# Refining a minibinder against a bacterial DUF4262 protein

The target, a bacterial DUF4262 domain-containing protein or one domain of it: MNTDHPHDCPTQDALINTTKLNIEKHGLQIIGISATDYLPSFSYSIGLYESYQHPEIICFGLPTDLAHTIINDVANLIKNGETIALNQEYGDQIFKETRAQFLHVDVKNIEDYFGAALNYYQHDNFSALQLVWADRNNKLPWEDGFEEKLIYDQPLLDRNADFKFREAKNLGIFTTRQWLEHNQNLTCCS

The starting design, a 64-residue minibinder: MSEKHEKVLRELLEKYPENSVLIRYLILKVEREPVEPILIEPEGNKIGAKVIKADGKTQIFRVE

This is the structural model for those sequences.
């Protein structure tokens, strides 16, 4: 019996259908990816481009339950007519007494992180913004004093995201593309 | 009421620095929706939370 999980996995078709229905009903679908030894958790939207002609939203390093809520809150701003501005402080709109900004996502990073969006849209012509949050000392990742242990929780997608991943085992350092290819092939229905 | 919940959340912010983003999110929600109960669920050096929404649904923030 073949156990290779061929390209016709039924969960991909189910995900596409669920995504379509949620976009029709709510304007977006949110995808949450749990953290692994090599990659922080991240969550992103599918549908803001189609429904509102707005970039999709991605966020790293937060529990997926929280990121889901935050992306919905941002989506409500967009639904009410706001166009999210780059490099502007959004902290008090999302978090009490802290900082958050949105960065442009470089097109080179779309293939590495937006797999379900690529599958839904069947093209890569959508754009995206990354929500970047501040540490407990209100430092953003590019600022001096940002907590060192958190720097790998938020790869900055406005540039090459090839950086050291968190090491929890004796596995070494992978590029984001190498890790995603390995794990996507192993978790067909995830 | 909301002042009491906010004080507890701010004390948690100091004790659980790894959850600072979640806790600051909850502080803002208490300011906006002060009657929604929040249950804090410690798990090691992190916390989860449950918010009982006005419509009876529960919003869950699991430890990850």
């Amino acid at each position: 019996m073949n156990t290779d999980h061929p390209h016709d996995c039924p969960t991909q078709d189910a995900l596409i259908n669920t995504t379509k229905l949620n976009i029709e009903k709510h304007g977006l679908q949110i995808i949450g990816i749990s953290a692994t030894d090599y990659l922080p958790s991240f969550s992103y939207s599918i549908g803001l481009y189609e429904s509102y002609q707005h970039p999709e939203i991605i966020c790293f390093g937060l529990p997926t339950d929280l990121a889901h809520t935050i992306i919905n809150d941002v989506a409500n701003l967009i639904k009410n007519g706001e166009t999210i501005a780059l490099n502007q402080e959004y902290g008090d709109q999302i978090f009490k007494e802290t900082r958050a900004q949105f960065l442009h996502v470089d097109v080179k990073n779309i293939e590495d992180y937006f797999g379900a969006a690529l599958n839904y849209y069947q093209h890569d012509n959508f754009s995206a913004l990354q929500l970047v949050w501040a540490d407990r000392n209100n430092k953003l990742p590019w600022e001096d004093g940002f907590e060192e242990k958190l720097i790998y929780d938020q790869p900055l997608l406005d540039r090459n995201a090839d950086f050291k991943f968190r090491e929890a085992k004796n596995l070494g350092i992978f590029t984001t593309r190498q890790w995603l290819e390995h794990n996507q092939n192993l978790t067909c229905c995830s | 009421m909301s002042e009491k919940h906010e004080k507890v959340l701010r004390e948690l912010l100091e004790k659980y620095p790894e959850n600072s983003v979640l806790i600051r999110y909850l502080i803002l929600k208490v300011e906006r929706e002060p009657v929604e109960p929040i249950l804090i669920e410690p798990e090691g050096n992190k916390i989860g939370a449950k918010v009982i929404k006005a419509d009876g649904k529960t919003q869950i923030f699991r430890v990850e």

The site combined a hydrophobic patch (target Leu62, Leu66, Ile70, Ile94, Phe95 and Trp133) with a polar border that included Asp65, Asp73, Lys96, Glu97 and Arg136. The binder laid its second helix across the patch, while its third strand and tail met the target helix bearing Asp65 and Leu66. All structures and outcomes here were computed by a structure prediction model, and none was tested experimentally.

## Mutant 1: I27L and E64N

Together, I27L and E64N ranked better than the starting design. In the binder's second helix, Leu27 rested against target Lys96, as isoleucine had. At the binder's C-terminus, Asn64 kept the contact with target Pro63 but gave up the glutamate's hydrogen bonds to Thr64. It also removed a negative charge from beside target Asp65, which may have eased repulsion. Meanwhile, binder Arg24 shifted its contacts from target Arg136 and Thr98 toward Lys96 and Glu97. This comparison could not separate the two changes, and both were kept.

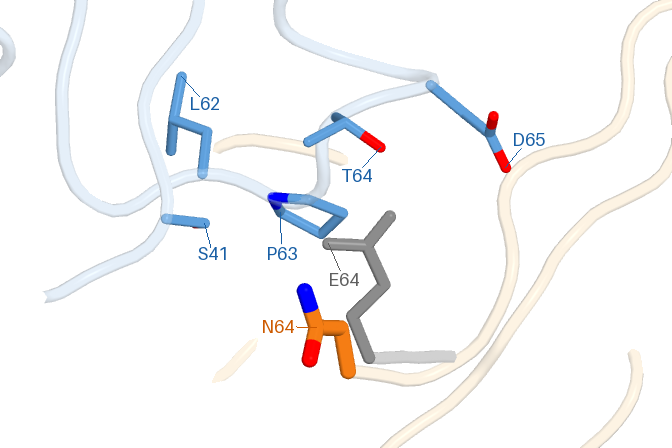
E64N beside target Pro63, Thr64 and Asp65, with the old side chain in gray, the new one in orange and target residues in blue. Each close-up shows one of several predicted models, with close polar atoms joined by dashes; the text follows the consensus of the predictions, so the two can differ.

## Mutant 2: V8K

V8K scored far below the best design so far. Val8, in the binder's first helix, had no lasting contact with the target, yet the mutant could not be placed with confidence. No lost contact accounted for this, although lysine may have disturbed the binder's own packing in this background. Valine stayed.

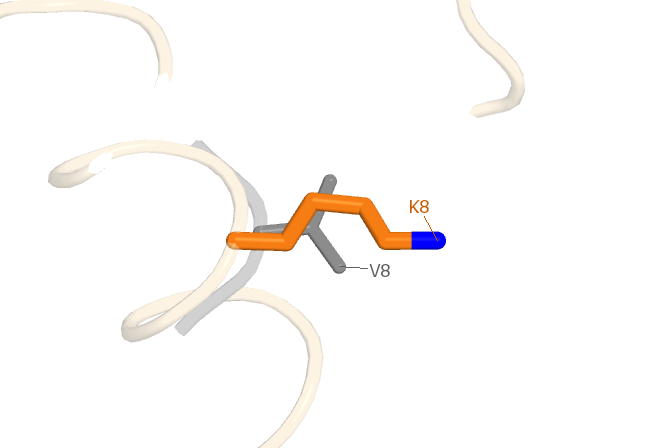
V8K, with no target residue close enough to be drawn.

## Mutant 3: Y25S

Y25S was predicted to impair binding and was dropped. From the second helix, the binder's Tyr25 had covered target Leu66, Thr69, Ile70 and Phe95 and hydrogen-bonded to Asp73. With serine the binder adopted a different pose, in which residue 25 touched Phe95 and formed hydrogen bonds to Thr98 and the Lys96 backbone. These apparently could not replace a ring large enough to span the patch and bring a hydroxyl to its acidic edge.

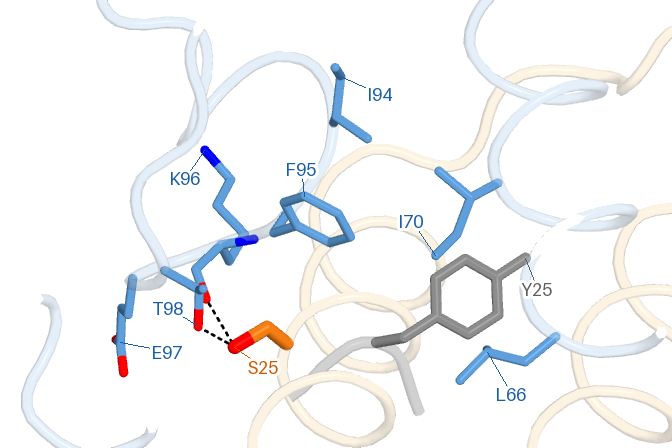
Y25S with target Leu66, Ile70, Phe95, Lys96 and Thr98.

## Mutant 4: L39E and P42K

Predicted affinity rose with L39E and P42K, and both were carried forward. These positions lay in the binder's first strand and made no persistent target contact before or after, so the interface offered no explanation. Charged side chains may have suited the strand's surface, or removing proline may have regularized its backbone.

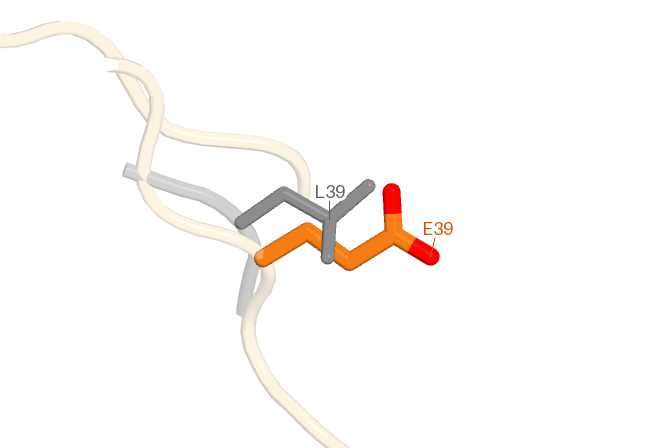
L39E, with no target residue within drawing range.

## Mutant 5: L28D

L28D was far inferior by the score. Leu28, on the binder's second helix, had nestled against target Ile94 and Phe95, and with aspartate there was no reliable pose. A short, charged side chain is costly to bury against nonpolar groups, which probably explained the result. Leucine was retained.

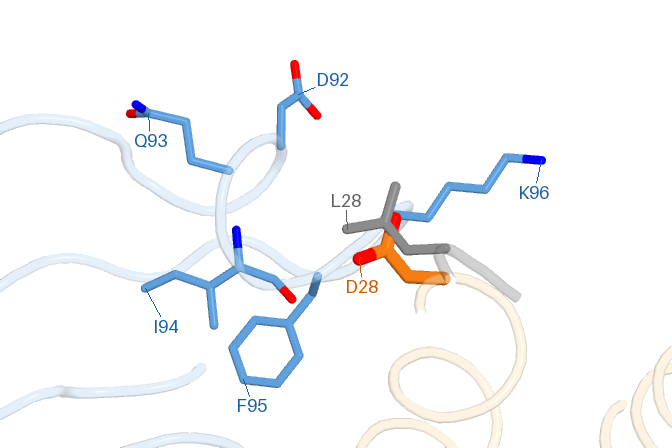
L28D near target Gln93, Ile94 and Phe95.

## Mutant 6: I60L

I60L ranked about level with the best design so far. In the binder's third strand, both isoleucine and leucine only grazed target Asp65. Swapping similar hydrophobic side chains at the margin of the site seemed to matter little, and Ile60 remained.

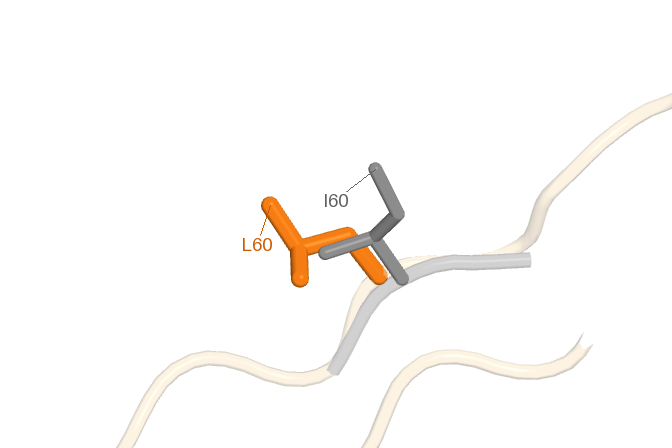
I60L, shown without target residues because none is close enough.

## Mutant 7: R32P

With R32P, predicted affinity fell sharply. Arg32, late in the binder's second helix, had hydrogen-bonded to the backbone of target Asp92, and the proline mutant had no dependable placement. Proline cannot donate that bond and also tends to break helices, so either effect could have been responsible. The change was discarded.

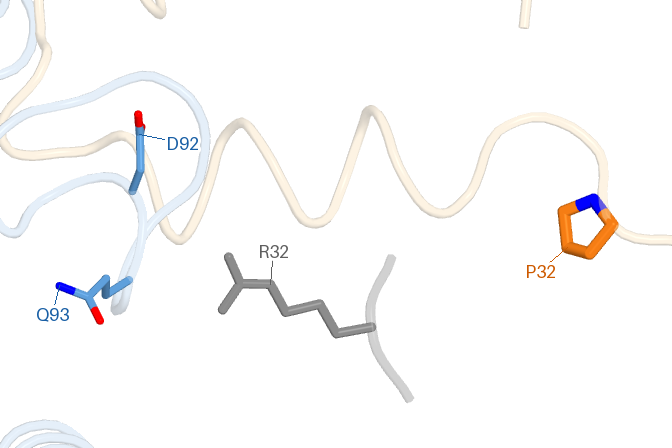
R32P, laid onto the earlier design's pose, with target Asp92 and Gln93.

## Mutant 8: L27I

L27I, which restored the binder's starting residue, ranked far worse. Isoleucine still lay against target Lys96, but binder Arg24 lost a salt bridge to target Glu97. Isoleucine branches close to the backbone and suits helices less well than leucine, so it may have shifted this part of the interface. Leu27 was kept, and the result suggested that it had contributed to the first mutant's gain.

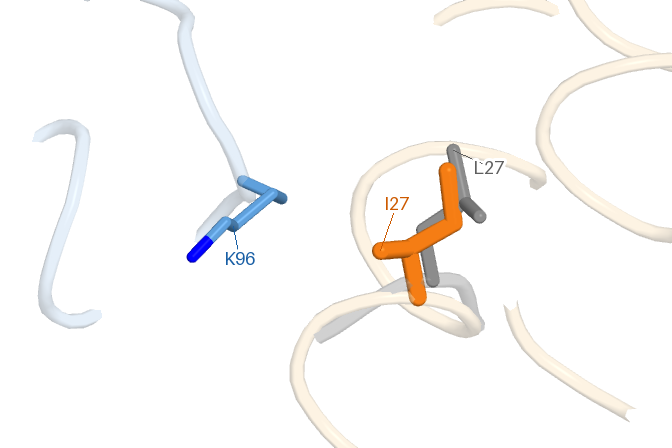
L27I next to target Lys96.

## Mutant 9: R24Q and E31Q

R24Q with E31Q was predicted to impair binding severely. Both positions belonged to the binder's second helix. Arg24 had run along target Lys96, Glu97 and Thr98, hydrogen-bonding to the loop's backbone and forming a salt bridge with Glu97, while Glu31 had paired with Lys96. Neutral glutamines could supply neither salt bridge, and no confident complex emerged. The loss could not be assigned to one change, and neither was adopted.

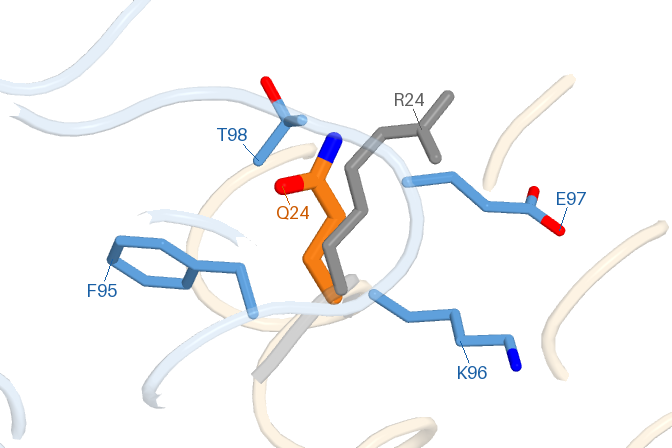
R24Q, overlaid on the earlier design's pose, with target Lys96, Glu97 and Thr98.

## Mutant 10: R24Q and F61N

Combining R24Q with F61N scored far below the best design so far. Besides losing Arg24's charge and reach, the binder lost the third-strand ring of Phe61, which had leaned on target Asp65, Leu66 and Thr69. Small, polar asparagine would cover that helix poorly. The pose was again uncertain, and the pair was set aside. Two setbacks sharing R24Q pointed toward the arginine, although each involved a second change.

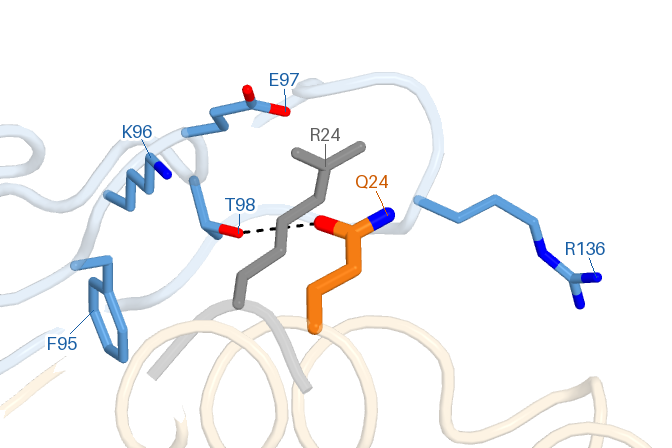
R24Q with target Lys96, Glu97, Thr98 and Arg136.

## Mutant 11: E31S and R32L

The E31S and R32L mutant was markedly inferior by the score. Binder Ser31 only brushed target Lys96, where glutamate had formed a salt bridge, and Leu32 lost the arginine's hydrogen bond to the target Asp92 backbone. Since leucine is comfortable in helices, the missing polar contacts were a likelier cause than a broken helix. Their separate contributions were unknown, and both original residues stayed.

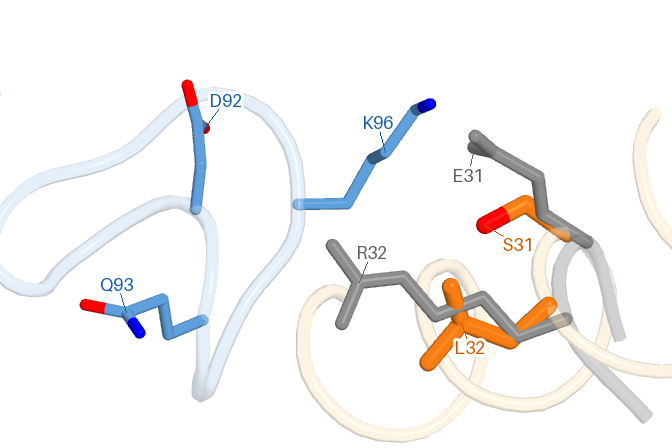
E31S and R32L with target Asp92, Gln93 and Lys96.

## Mutant 12: P37A

P37A ranked far better and became the best design so far. Neither proline nor alanine at this position in the binder's first strand made regular contact with the target, so the contacts left the gain unexplained. Alanine restores a backbone NH and allows more typical strand geometry, which may have helped the fold that supports the binding helix.

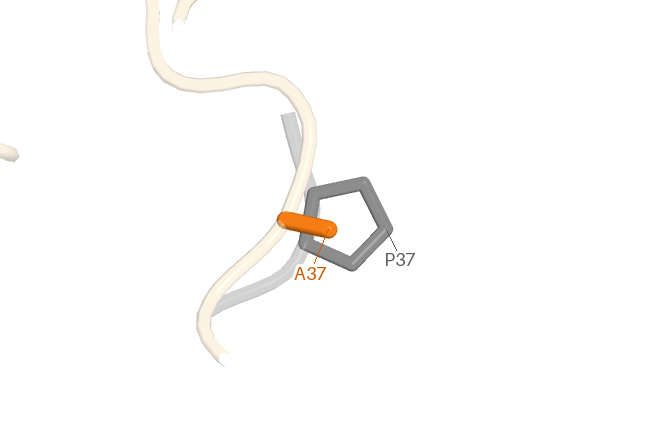
P37A, with no target residue near enough to appear.

## Mutant 13: R10K and K29L

Predicted affinity fell steeply with R10K and K29L. In the binder's first helix, Arg10 had formed a salt bridge with target Glu97, which the shorter lysine hardly reached. In the second, Leu29 lost the lysine's salt bridge to target Asp73. Binder Arg24 also gave up its bonds to Glu97 and gained hydrogen bonds to target Thr98 and Asn138. Poorer pairing with the two acidic residues was a plausible cause, and neither change was kept.

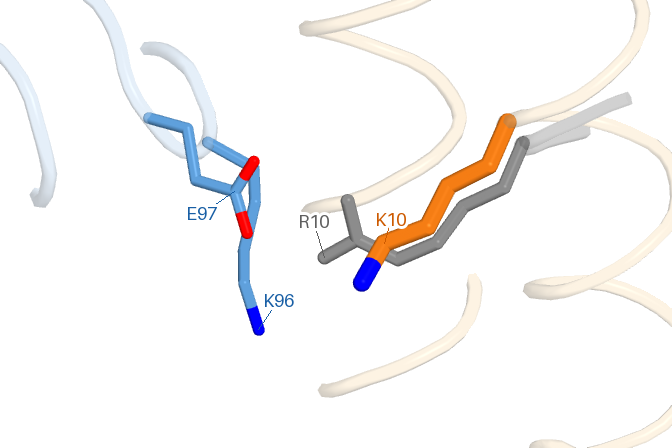
R10K near target Lys96 and Glu97.

## Mutant 14: N64E

N64E left predicted binding essentially unchanged. The restored glutamate at the binder's C-terminus touched target Pro63, just as asparagine had. Charge here therefore seemed unimportant, at least in this background, which further favored position 27 as the source of the first mutant's gain. Asn64 remained.

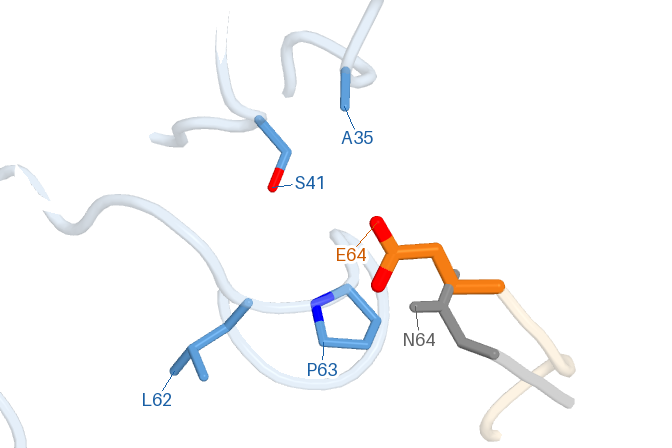
N64E with target Leu62 and Pro63.

## Mutant 15: V8K, S20Y and L27S

V8K, S20Y and L27S together scored above the best design so far, and all three were kept. Early in the binder's second helix, Ser20 had scarcely reached target Arg136. The larger Tyr20 lay against Asp135 and Arg136 and hydrogen-bonded to the Ala134 backbone. Ser27 still contacted target Lys96, and Lys8 stayed off the interface. Elsewhere, binder Val21 and Tyr25 gained contacts with target Leu66 and Ile94, respectively, while binder Arg10 lost its salt bridge and Pro17 left target Arg136.

Tyrosine's added reach was an appealing explanation, but it was never tested alone. V8K, so damaging by itself earlier, was tolerated here, showing how much an outcome could depend on the surrounding sequence.

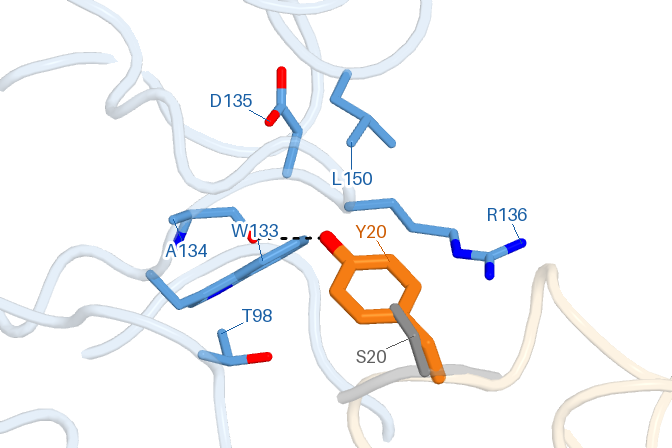
S20Y with target Trp133, Ala134, Asp135 and Arg136.

## Mutant 16: R24K and Y25L

R24K with Y25L ranked far worse, and the complex could not be modelled with confidence. Lysine kept the charge of binder Arg24 but lacked the guanidinium group, which can donate several hydrogen bonds along the target's Lys96 to Thr98 loop. Leucine was hydrophobic, but it lacked Tyr25's broad ring and the hydroxyl that bonded to target Asp73. Shape may thus have mattered as well as general chemistry at one or both positions. Both changes were rejected.

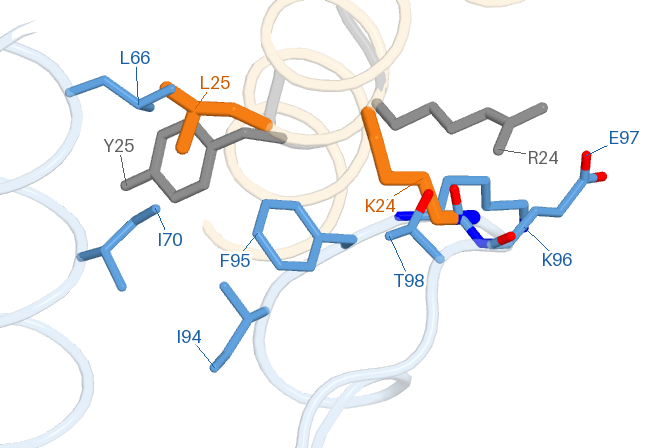
R24K and Y25L, laid onto the earlier design's pose, with target Leu66, Ile70, Phe95, Lys96, Glu97 and Thr98.

## The final design

Mutant 15 was the best overall: MSEKHEKKLRELLEKYPENYVLIRYLSLKVEREPVEAIEIEKEGNKIGAKVIKADGKTQIFRVN

It differed from the start by V8K, S20Y, I27S, P37A, L39E, P42K and E64N. It ranked far better than the starting design, and its interface was predicted with confidence.

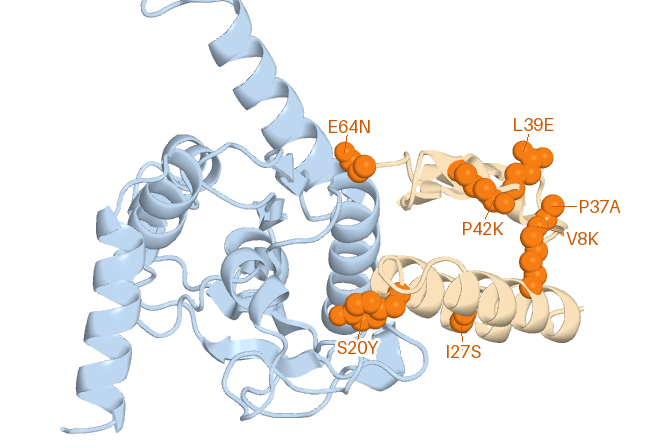
The whole final complex, with the target in pale blue, the binder in pale orange and the side chains that differ from the start as orange spheres.

## What this target wants from a binder

The predictions favored a helix that covered the target's hydrophobic patch. Single changes supported a large aromatic residue at binder position 25, where tyrosine also reached target Asp73, and a nonpolar one at 28, against target Ile94 and Phe95. Binder Val21, Leu22 and Phe61 completed the cover around target Leu66, though none was changed alone.

Around the patch, the predictions favored long polar side chains: binder Arg24 along the target's Lys96 to Thr98 loop, Glu31 opposite Lys96 and Arg32 at the Asp92 backbone. This evidence came mostly from paired changes, as support for Tyr20 beside target Arg136 came from a triple one. Binder Glu18 and Arg62 added untested salt bridges to target Lys149 and Asp65. Positions 60 and 64 accepted the alternatives tried, while away from the interface, replacing Pro37 with alanine gave a large predicted gain.

The changes to avoid, according to these predictions, were a small polar residue at binder position 25, a negative charge at 28, isoleucine at 27, proline at 32, and combinations that stripped away the polar contacts around the patch.